Sequence Variation in a Minibinder Directed at a Sphingomonas PqqD Family Protein

The binder covers a largely nonpolar surface of a PqqD family protein from Sphingomonas, spanning a small β-sheet and the helices beside it. Its N-terminal loop lies along those helices, its strand pairs with the sheet's edge, and its first two helices rest on the sheet's face.

Target sequence: MPDDNPDDVIVARGGSLMEAQTGHEMVGLQIESGVCFGFNRTAYRIWQLVEQPISLERLCRVLSDEFAVDPSVCLLDVHALIDELARDGLVILSCRS

Starting binder sequence: MKKLRNDLYKGSIEDFVLYLLERESDEKALRIYRKFVLAAIALGKIEDQETVQSLYDGLKEYFEEYEDDEEEVDEEIEEFREELEEFGFEIEEQ

Modelled complex:
């Protein structure tokens, strides 16, 4: 992450993903690469929440409330997935000015 | 203390059918796979006849090993073949 302060990190979608819902999960084809992805329930929810730009802090707060998870542990788990998605080009991270 | 269990699968379109078959009925898995392969073709990510034939053959071989609702699977496979042929590929059957 370019900044450790989650209030300052904005997560937005990168590239295009063609989606199909599989129960409470999702599978997607990344348009730019032709690579396929599978998102479990919580990863899919994160993907839904970043449909519009959102701060990492707010994303974690929504998820900790929805899944009844400790906010500090939730931040670690969310941060790890967001980093993985950014490495694959599915999200873009920026700093709020 | 509960953790948020985030899991992300990543793979090629060739391996993707195995992922789908573990998570969906055979018919639904084929419908999703068909849509994704056809989209990849339309976007120019799959262009050659031999790759397309190999994807089709691998799919059929899969269903020779698995028993499920055979009529619905056969219909989905036939629709897949027809759509590939509409893109100009020549699909050979065994």
């Amino acid at each position: 992450m370019p900044d450790d302060n989650p209030d300052d990190v904005i997560v937005a979608r990168g590239g295009s993903l063609m989606e199909a819902q599989t129960g409470h999960e999702m599978v997607g084809l990344q348009i730019e690469s032709g690579v396929c992805f599978g998102f479990n329930r919580t990863a899919y929810r994160i993907w839904q929440l970043v449909e519009q730009p959102i701060s990492l802090e707010r994303l974690c707060r929504v998820l900790s409330d929805e899944f009844a998870v400790d906010p500090s542990v939730c931040l670690l788990d969310v941060h790890a997935l967001i980093d993985e998605l950014a490495r694959d080009g599915l999200v873009i991270l920026s700093c709020r000015s | 203390m509960k953790k948020l269990r985030n899991d992300l699968y990543k793979g090629s379109i060739e391996d993707f059918v195995l992922y789908l078959l573990e998570r969906e009925s055979d018919e639904k898995a084929l419908r999703i796979y068909r849509k994704f392969v056809l989209a990849a073709i339309a976007l120019g990510k799959i262009e050659d006849q031999e790759t397309v034939q190999s994807l089709y053959d691998g799919l059929k071989e899969y269903f020779e090993e698995y028993e499920d609702d055979e009529e619905e699977v056969d219909e989905e496979i036939e629709e897949f073949r027809e759509e590939l042929e509409e893109f100009g590929f020549e699909i050979e059957e065994q």

All structures and binding effects described here come from computation, not measurement. Each design is made from, and compared with, the parent sequence, meaning the best binder so far. Residues belong to the binder unless identified as the target's.

1. For the binder carrying leucine 8 to glycine, leucine 20 to phenylalanine and isoleucine 32 to valine, predicted association is strongly disfavored relative to the parent sequence. No reliable pose emerges. Removing the strand side chain that meets target Phe37, Phe39 and Leu85 is a plausible cause, although the helix mutations facing target Val27 and Ala20 may contribute.

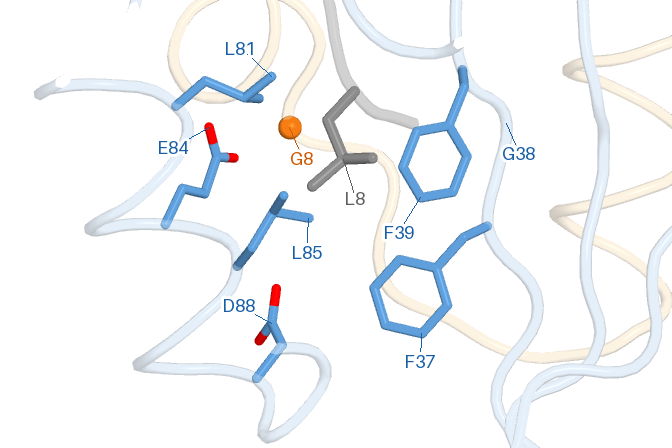
Leucine 8 to glycine, overlaid on the parent pose near target Phe37, Phe39 and Leu85, with the old side chain gray, the new residue orange and target residues blue. Each close-up shows one of several predicted models, with close polar atoms joined by dashes; the text counts only contacts that most of the models share.

2. Mutating glycine 11 to isoleucine and phenylalanine 36 to valine probably impairs binding severely. In the parent sequence, Gly11 pairs with the backbone of target Cys36, and Phe36, on the second helix, covers target Met18, Ala20, Val27, Gly28 and Leu29. The variant cannot be placed confidently.

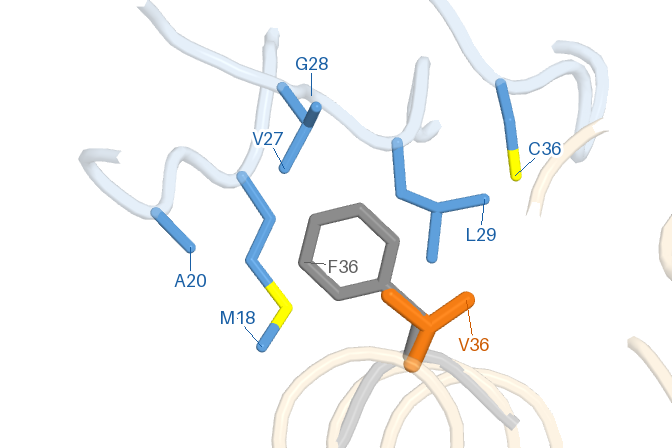
Phenylalanine 36 to valine, overlaid on the parent pose near target Met18, Val27 and Leu29.

3. Benchmarked against the parent sequence, the design with arginine 5 to leucine, lysine 10 to glycine and phenylalanine 16 to methionine ranks far lower for predicted binding. The pose shifts, position 5 loses its backbone hydrogen bonds to target Asn40 and Thr42, and position 10 its salt bridge to target Asp88. Met16 preserves packing against target Val27 and Cys36.

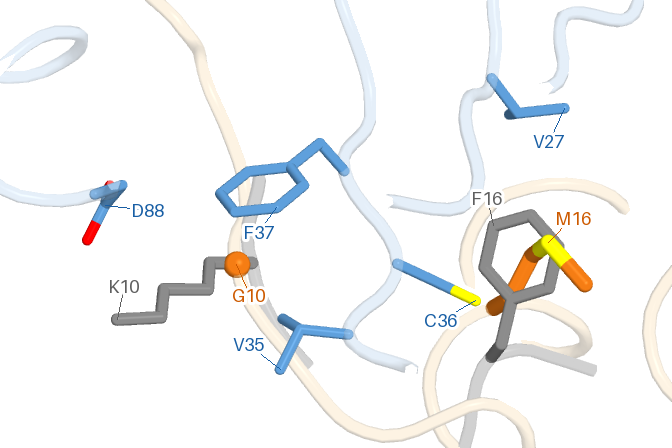
Phenylalanine 16 to methionine and lysine 10 to glycine, with target Val27, Cys36 and Asp88.

4. Phenylalanine 36 to alanine, modelled against the target, gives a large loss in affinity. No dependable pose remains, suggesting that a methyl group cannot replace the ring covering the nonpolar face of the target's sheet.

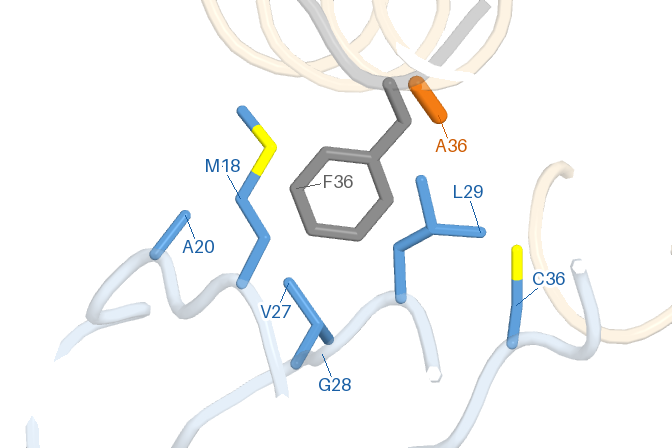
Phenylalanine 36 to alanine, overlaid on the parent pose near target Val27, Gly28 and Leu29.

5. With tyrosine 9 to serine, computed association is strongly disfavored. Ser9 keeps the backbone bond to target Gly38 but loses the ring's packing on target Phe37 and Gly38, and the N-terminal loop also loses contacts. Strand pairing alone appears insufficient here.

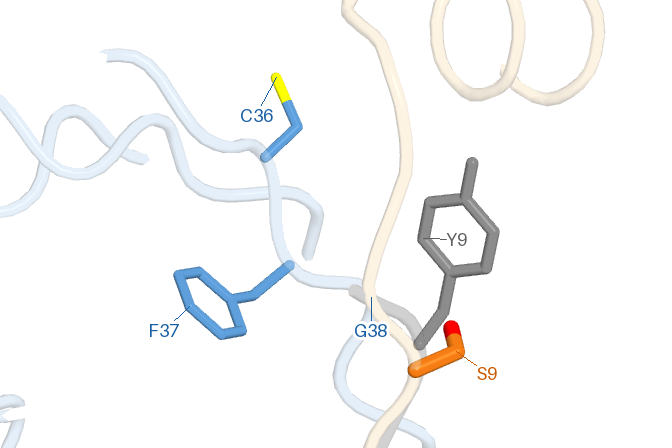
Tyrosine 9 to serine, with target Phe37 and Gly38.

6. Combining lysine 3 to asparagine, glycine 11 to glutamate and phenylalanine 36 to tryptophan is expected to impair binding greatly. Without a trustworthy pose, the cause is uncertain. Tryptophan may be too bulky for the sheet's face, glutamate may disturb strand pairing, or the Lys3 contact with target Val73 may be missed.

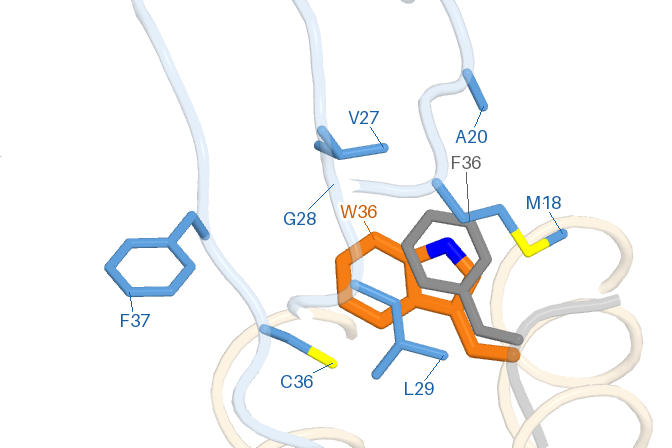
Phenylalanine 36 to tryptophan, overlaid on the parent pose near target Met18, Val27 and Leu29.

7. Against the parent sequence, leucine 4 to methionine ranks about equally for predicted binding and is not retained. Methionine occupies the same pocket, formed by target Thr42, Leu63 and Phe67. New contacts with target Val69 and Cys74 may offset the lost backbone hydrogen bond to target Asp77.

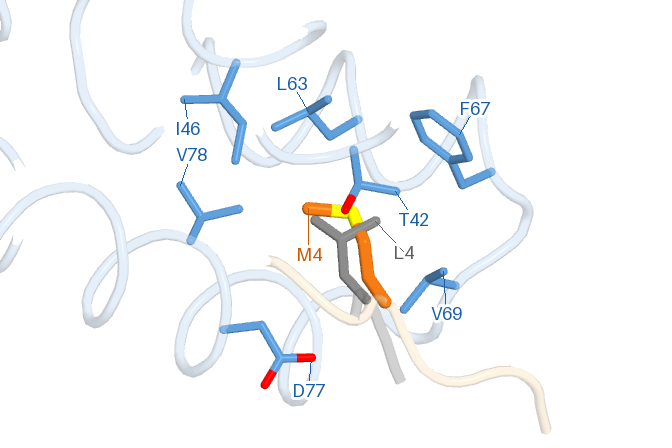
Leucine 4 to methionine, with target Thr42, Leu63 and Phe67.

8. The design with lysine 2 to methionine, leucine 4 to phenylalanine and leucine 43 to isoleucine shows essentially no change in computed affinity, and the parent sequence stands. Phe4 fits the pocket and extends to target Val78, suggesting room for larger hydrophobic groups. Met2 leaves target Val69 and only grazes target Phe67, while Ile43 maintains contact with target Ile31.

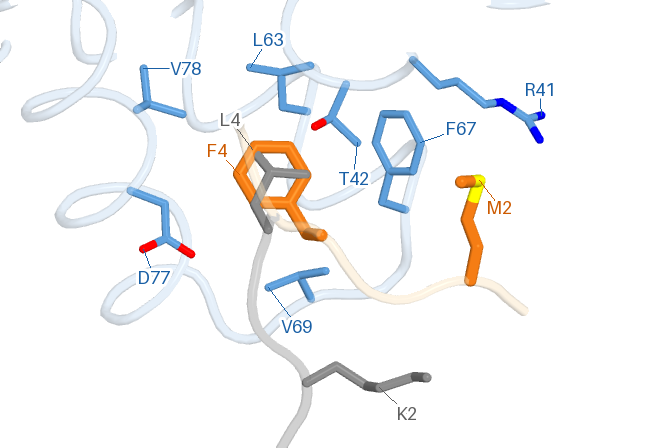
Leucine 4 to phenylalanine and lysine 2 to methionine, with target Leu63, Phe67 and Val69.

9. For the binder carrying glutamate 24 to leucine, predicted association is favored, and this design becomes the parent sequence. Both side chains rest on target Thr22 from a loop. Leucine may suit the threonine's methyl group better and avoid partly burying a charge.

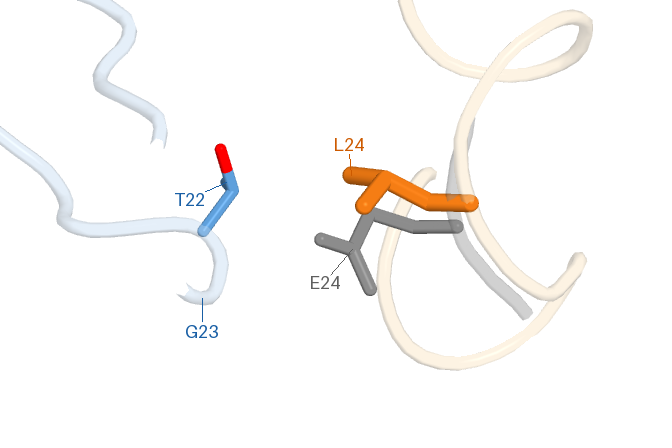
Glutamate 24 to leucine, with target Thr22 and Gly23.

10. Methionine 1 to valine probably makes little difference to binding and is not kept. Valine still meets target Val73 but no longer reaches target Asp70, a contact that seems dispensable.

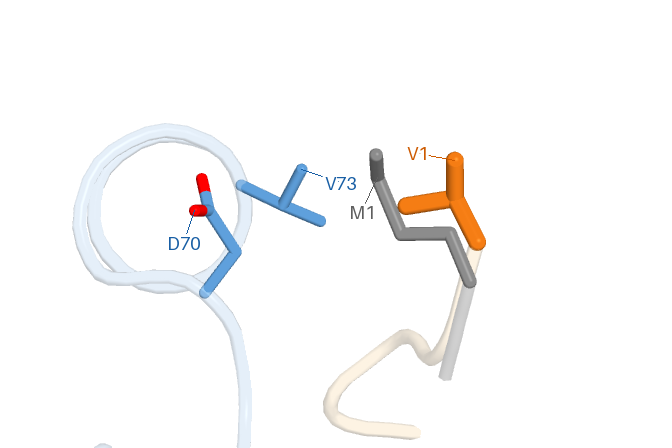
Methionine 1 to valine, with target Asp70 and Val73.

11. Compared with the parent sequence, lysine 3 to glutamate with leucine 20 to asparagine ranks far lower for modelled binding. Glu3 still touches target Val73, whereas Asn20, on the first helix, loses target Val27 and its neighbor Tyr19 loses target Gly38. A polar amide probably suits this nonpolar patch poorly, though the charge reversal may also matter.

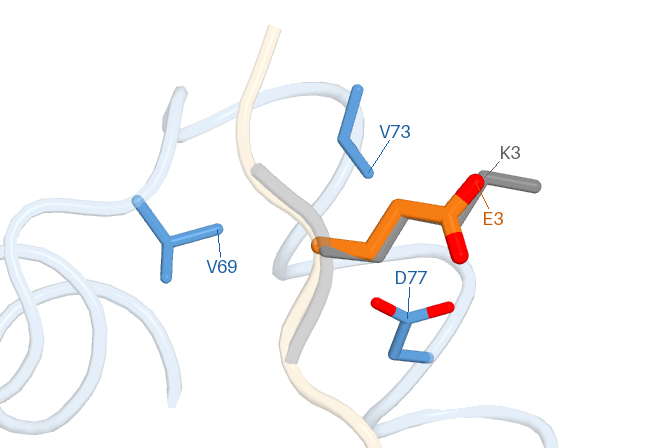
Lysine 3 to glutamate, with target Val69, Val73 and Asp77.

12. Leucine 8 to histidine brings a large predicted loss in affinity. Histidine retains target Phe37 and Phe39 and gains a hydrogen bond to target Asp88, but gives up target Leu81, Glu84 and Leu85. Nearby, Asn6 and Asp7 lose hydrogen bonds. The new polar interaction apparently cannot replace packing that bridges the target's strand and helix.

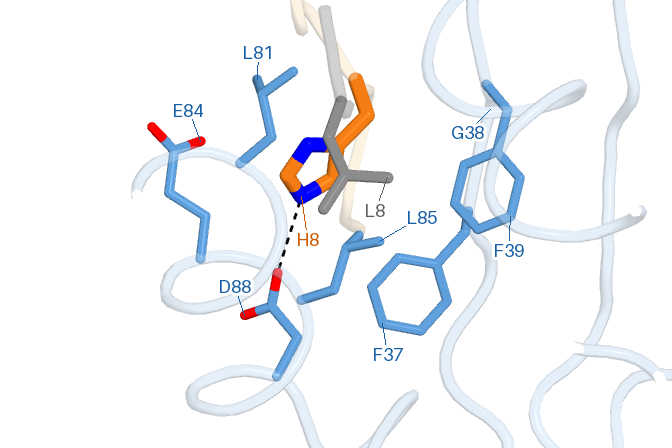
Leucine 8 to histidine, with target Phe37, Phe39, Leu85 and Asp88.

13. With tyrosine 9 to methionine, glycine 11 to tryptophan and phenylalanine 36 to valine, modelled association is heavily disfavored. The binder's placement is unresolved. The loss of both original rings echoes designs 5 and 4, but no mutation can be singled out.

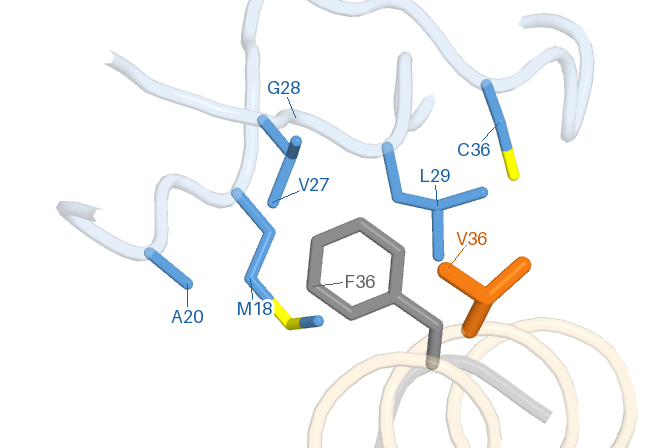
Phenylalanine 36 to valine, overlaid on the parent pose near target Met18, Ala20 and Val27.

14. Together, arginine 5 to lysine, aspartate 7 to glutamate and alanine 40 to leucine are predicted to improve binding, and all enter the parent sequence. Lys5 and Glu7 preserve the loop's backbone hydrogen bonds around target Asn40 and Thr42. Leu40, on the second helix, packs against target Leu29, which alanine scarcely reaches. This added hydrophobic contact is a plausible explanation, but is not tested alone.

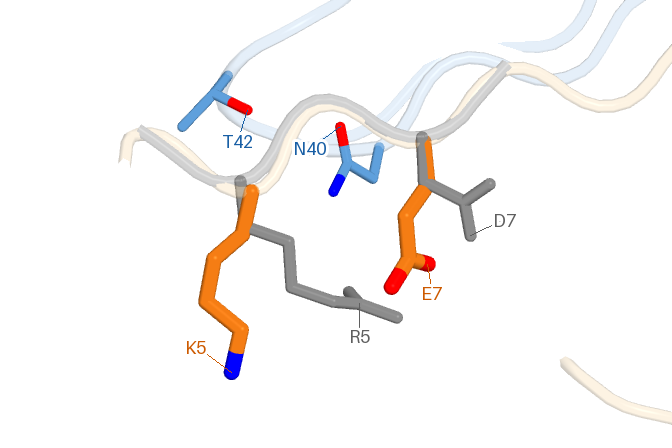
Aspartate 7 to glutamate and arginine 5 to lysine, with target Asn40 and Thr42.

15. Benchmarked against the parent sequence, lysine 10 to proline with leucine 43 to glycine ranks far lower for computed binding. Pro10 keeps target Phe37 but loses target Val35 and the salt bridge to target Asp88, while Gly43 hardly meets target Ile31. Either loss may matter, and proline may also strain the strand.

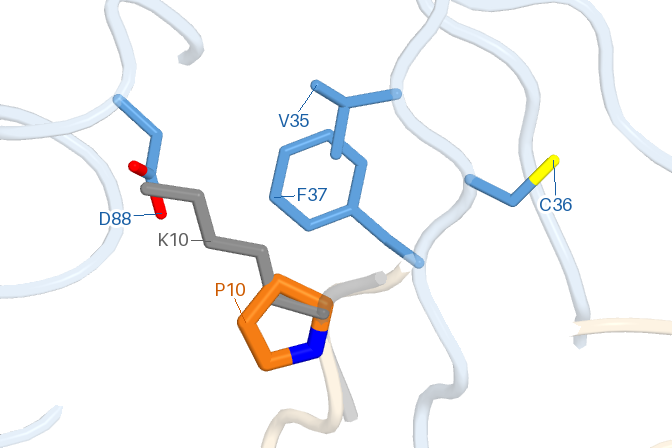
Lysine 10 to proline, with target Val35, Phe37 and Asp88.

16. The design with leucine 4 to glutamine, isoleucine 13 to methionine and glycine 58 to alanine shows a loss in predicted affinity. Gln4 leaves the pocket, presumably because it is polar, and the adjacent Lys5 loses its backbone hydrogen bonds. Met13 still contacts target Cys36, and position 58 stays outside the interface.

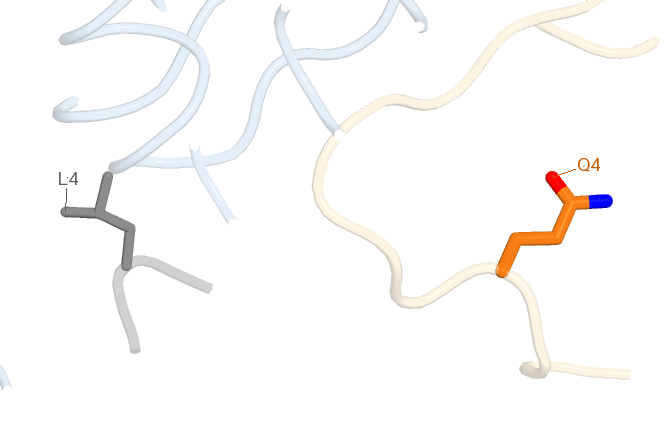
Leucine 4 to glutamine, with the parent binder overlaid on the new pose and no target residue close enough to draw.

17. For the binder carrying glutamate 76 to lysine and glutamate 83 to aspartate, computed association is favored, and both mutations are carried forward. These fourth-helix positions make no stable target contact before or after, so the contacts do not explain the gain.

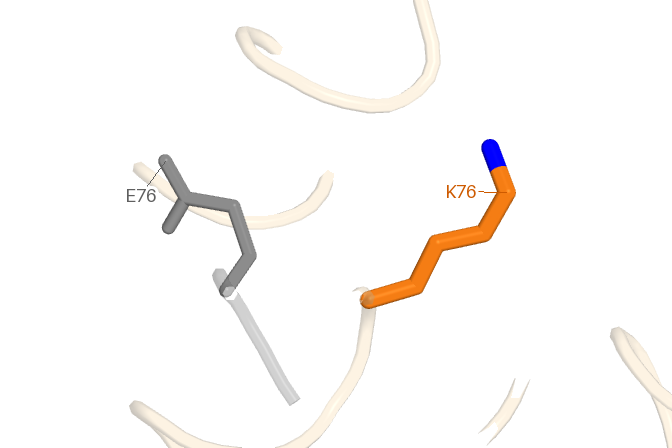
Glutamate 76 to lysine, with the parent binder overlaid on the new pose and no target residue close enough to draw.

18. Mutating lysine 2 to arginine, leucine 4 to lysine and phenylalanine 36 to valine is expected to impair binding severely. Arg2 and Lys4 both disengage from the region of target Phe67 and Val69, and Val36 retains only target Leu29. Two separate hydrophobic anchors appear to be weakened at once.

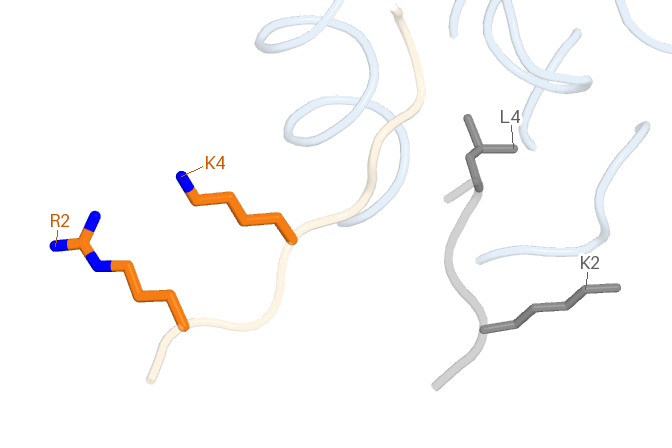
Leucine 4 to lysine and lysine 2 to arginine, with the parent binder overlaid on the new pose and no target residue close enough to draw.

19. Against the parent sequence, the design with lysine 2 to proline, asparagine 6 to lysine and lysine 28 to glutamate ranks lower for predicted binding. Lys6 still touches target Leu81 but lacks asparagine's hydrogen bonds to target Thr42 and Asp77. Pro2 loses the bond to the backbone of target Phe67, and Glu28 only brushes target Thr22. Any of these changes could contribute.

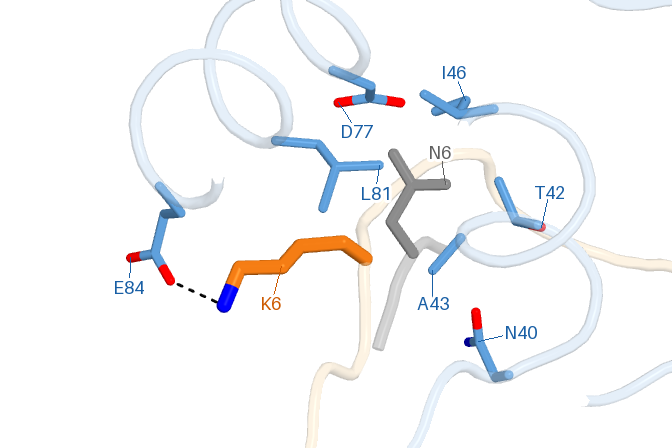
Asparagine 6 to lysine, with target Thr42, Asp77 and Leu81.

The best binder overall is design 17, which is predicted to bind far better than the starting sequence. It accumulates Lys5, Glu7, Leu24, Leu40, Lys76 and Asp83.

Final binder sequence: MKKLKNELYKGSIEDFVLYLLERLSDEKALRIYRKFVLALIALGKIEDQETVQSLYDGLKEYFEEYEDDEEEVDEKIEEFREDLEEFGFEIEEQ

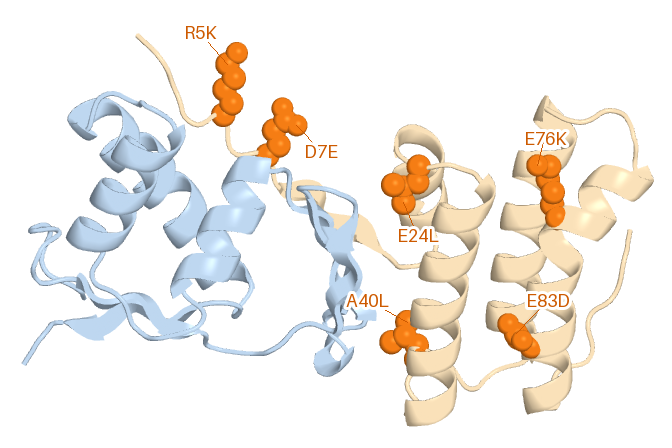
The final complex, with the target pale blue, the binder pale orange and side chains that differ from the start as orange spheres.

The predictions favor a binder that pairs a strand with target Cys36 and Gly38 and surrounds that pairing with hydrophobic packing. Single mutations give the clearest support to an aliphatic Leu8 between the target's strand and helix, an aromatic Tyr9 beside it, and Phe36 across the sheet's face. Position 4 accepts leucine, methionine or phenylalanine, and position 24 prefers leucine to glutamate. Less direct evidence, from combined mutations, supports nonpolar residues at positions 20, 40 and 43, a hydrogen-bonding Asn6, Lys10 opposite target Asp88, and glycine at position 11. The predictions disfavor shrinking the aromatic anchors, placing polar or charged groups in the nonpolar sites at positions 4 and 8, and, more tentatively, introducing glycine or proline in the middle of the strand.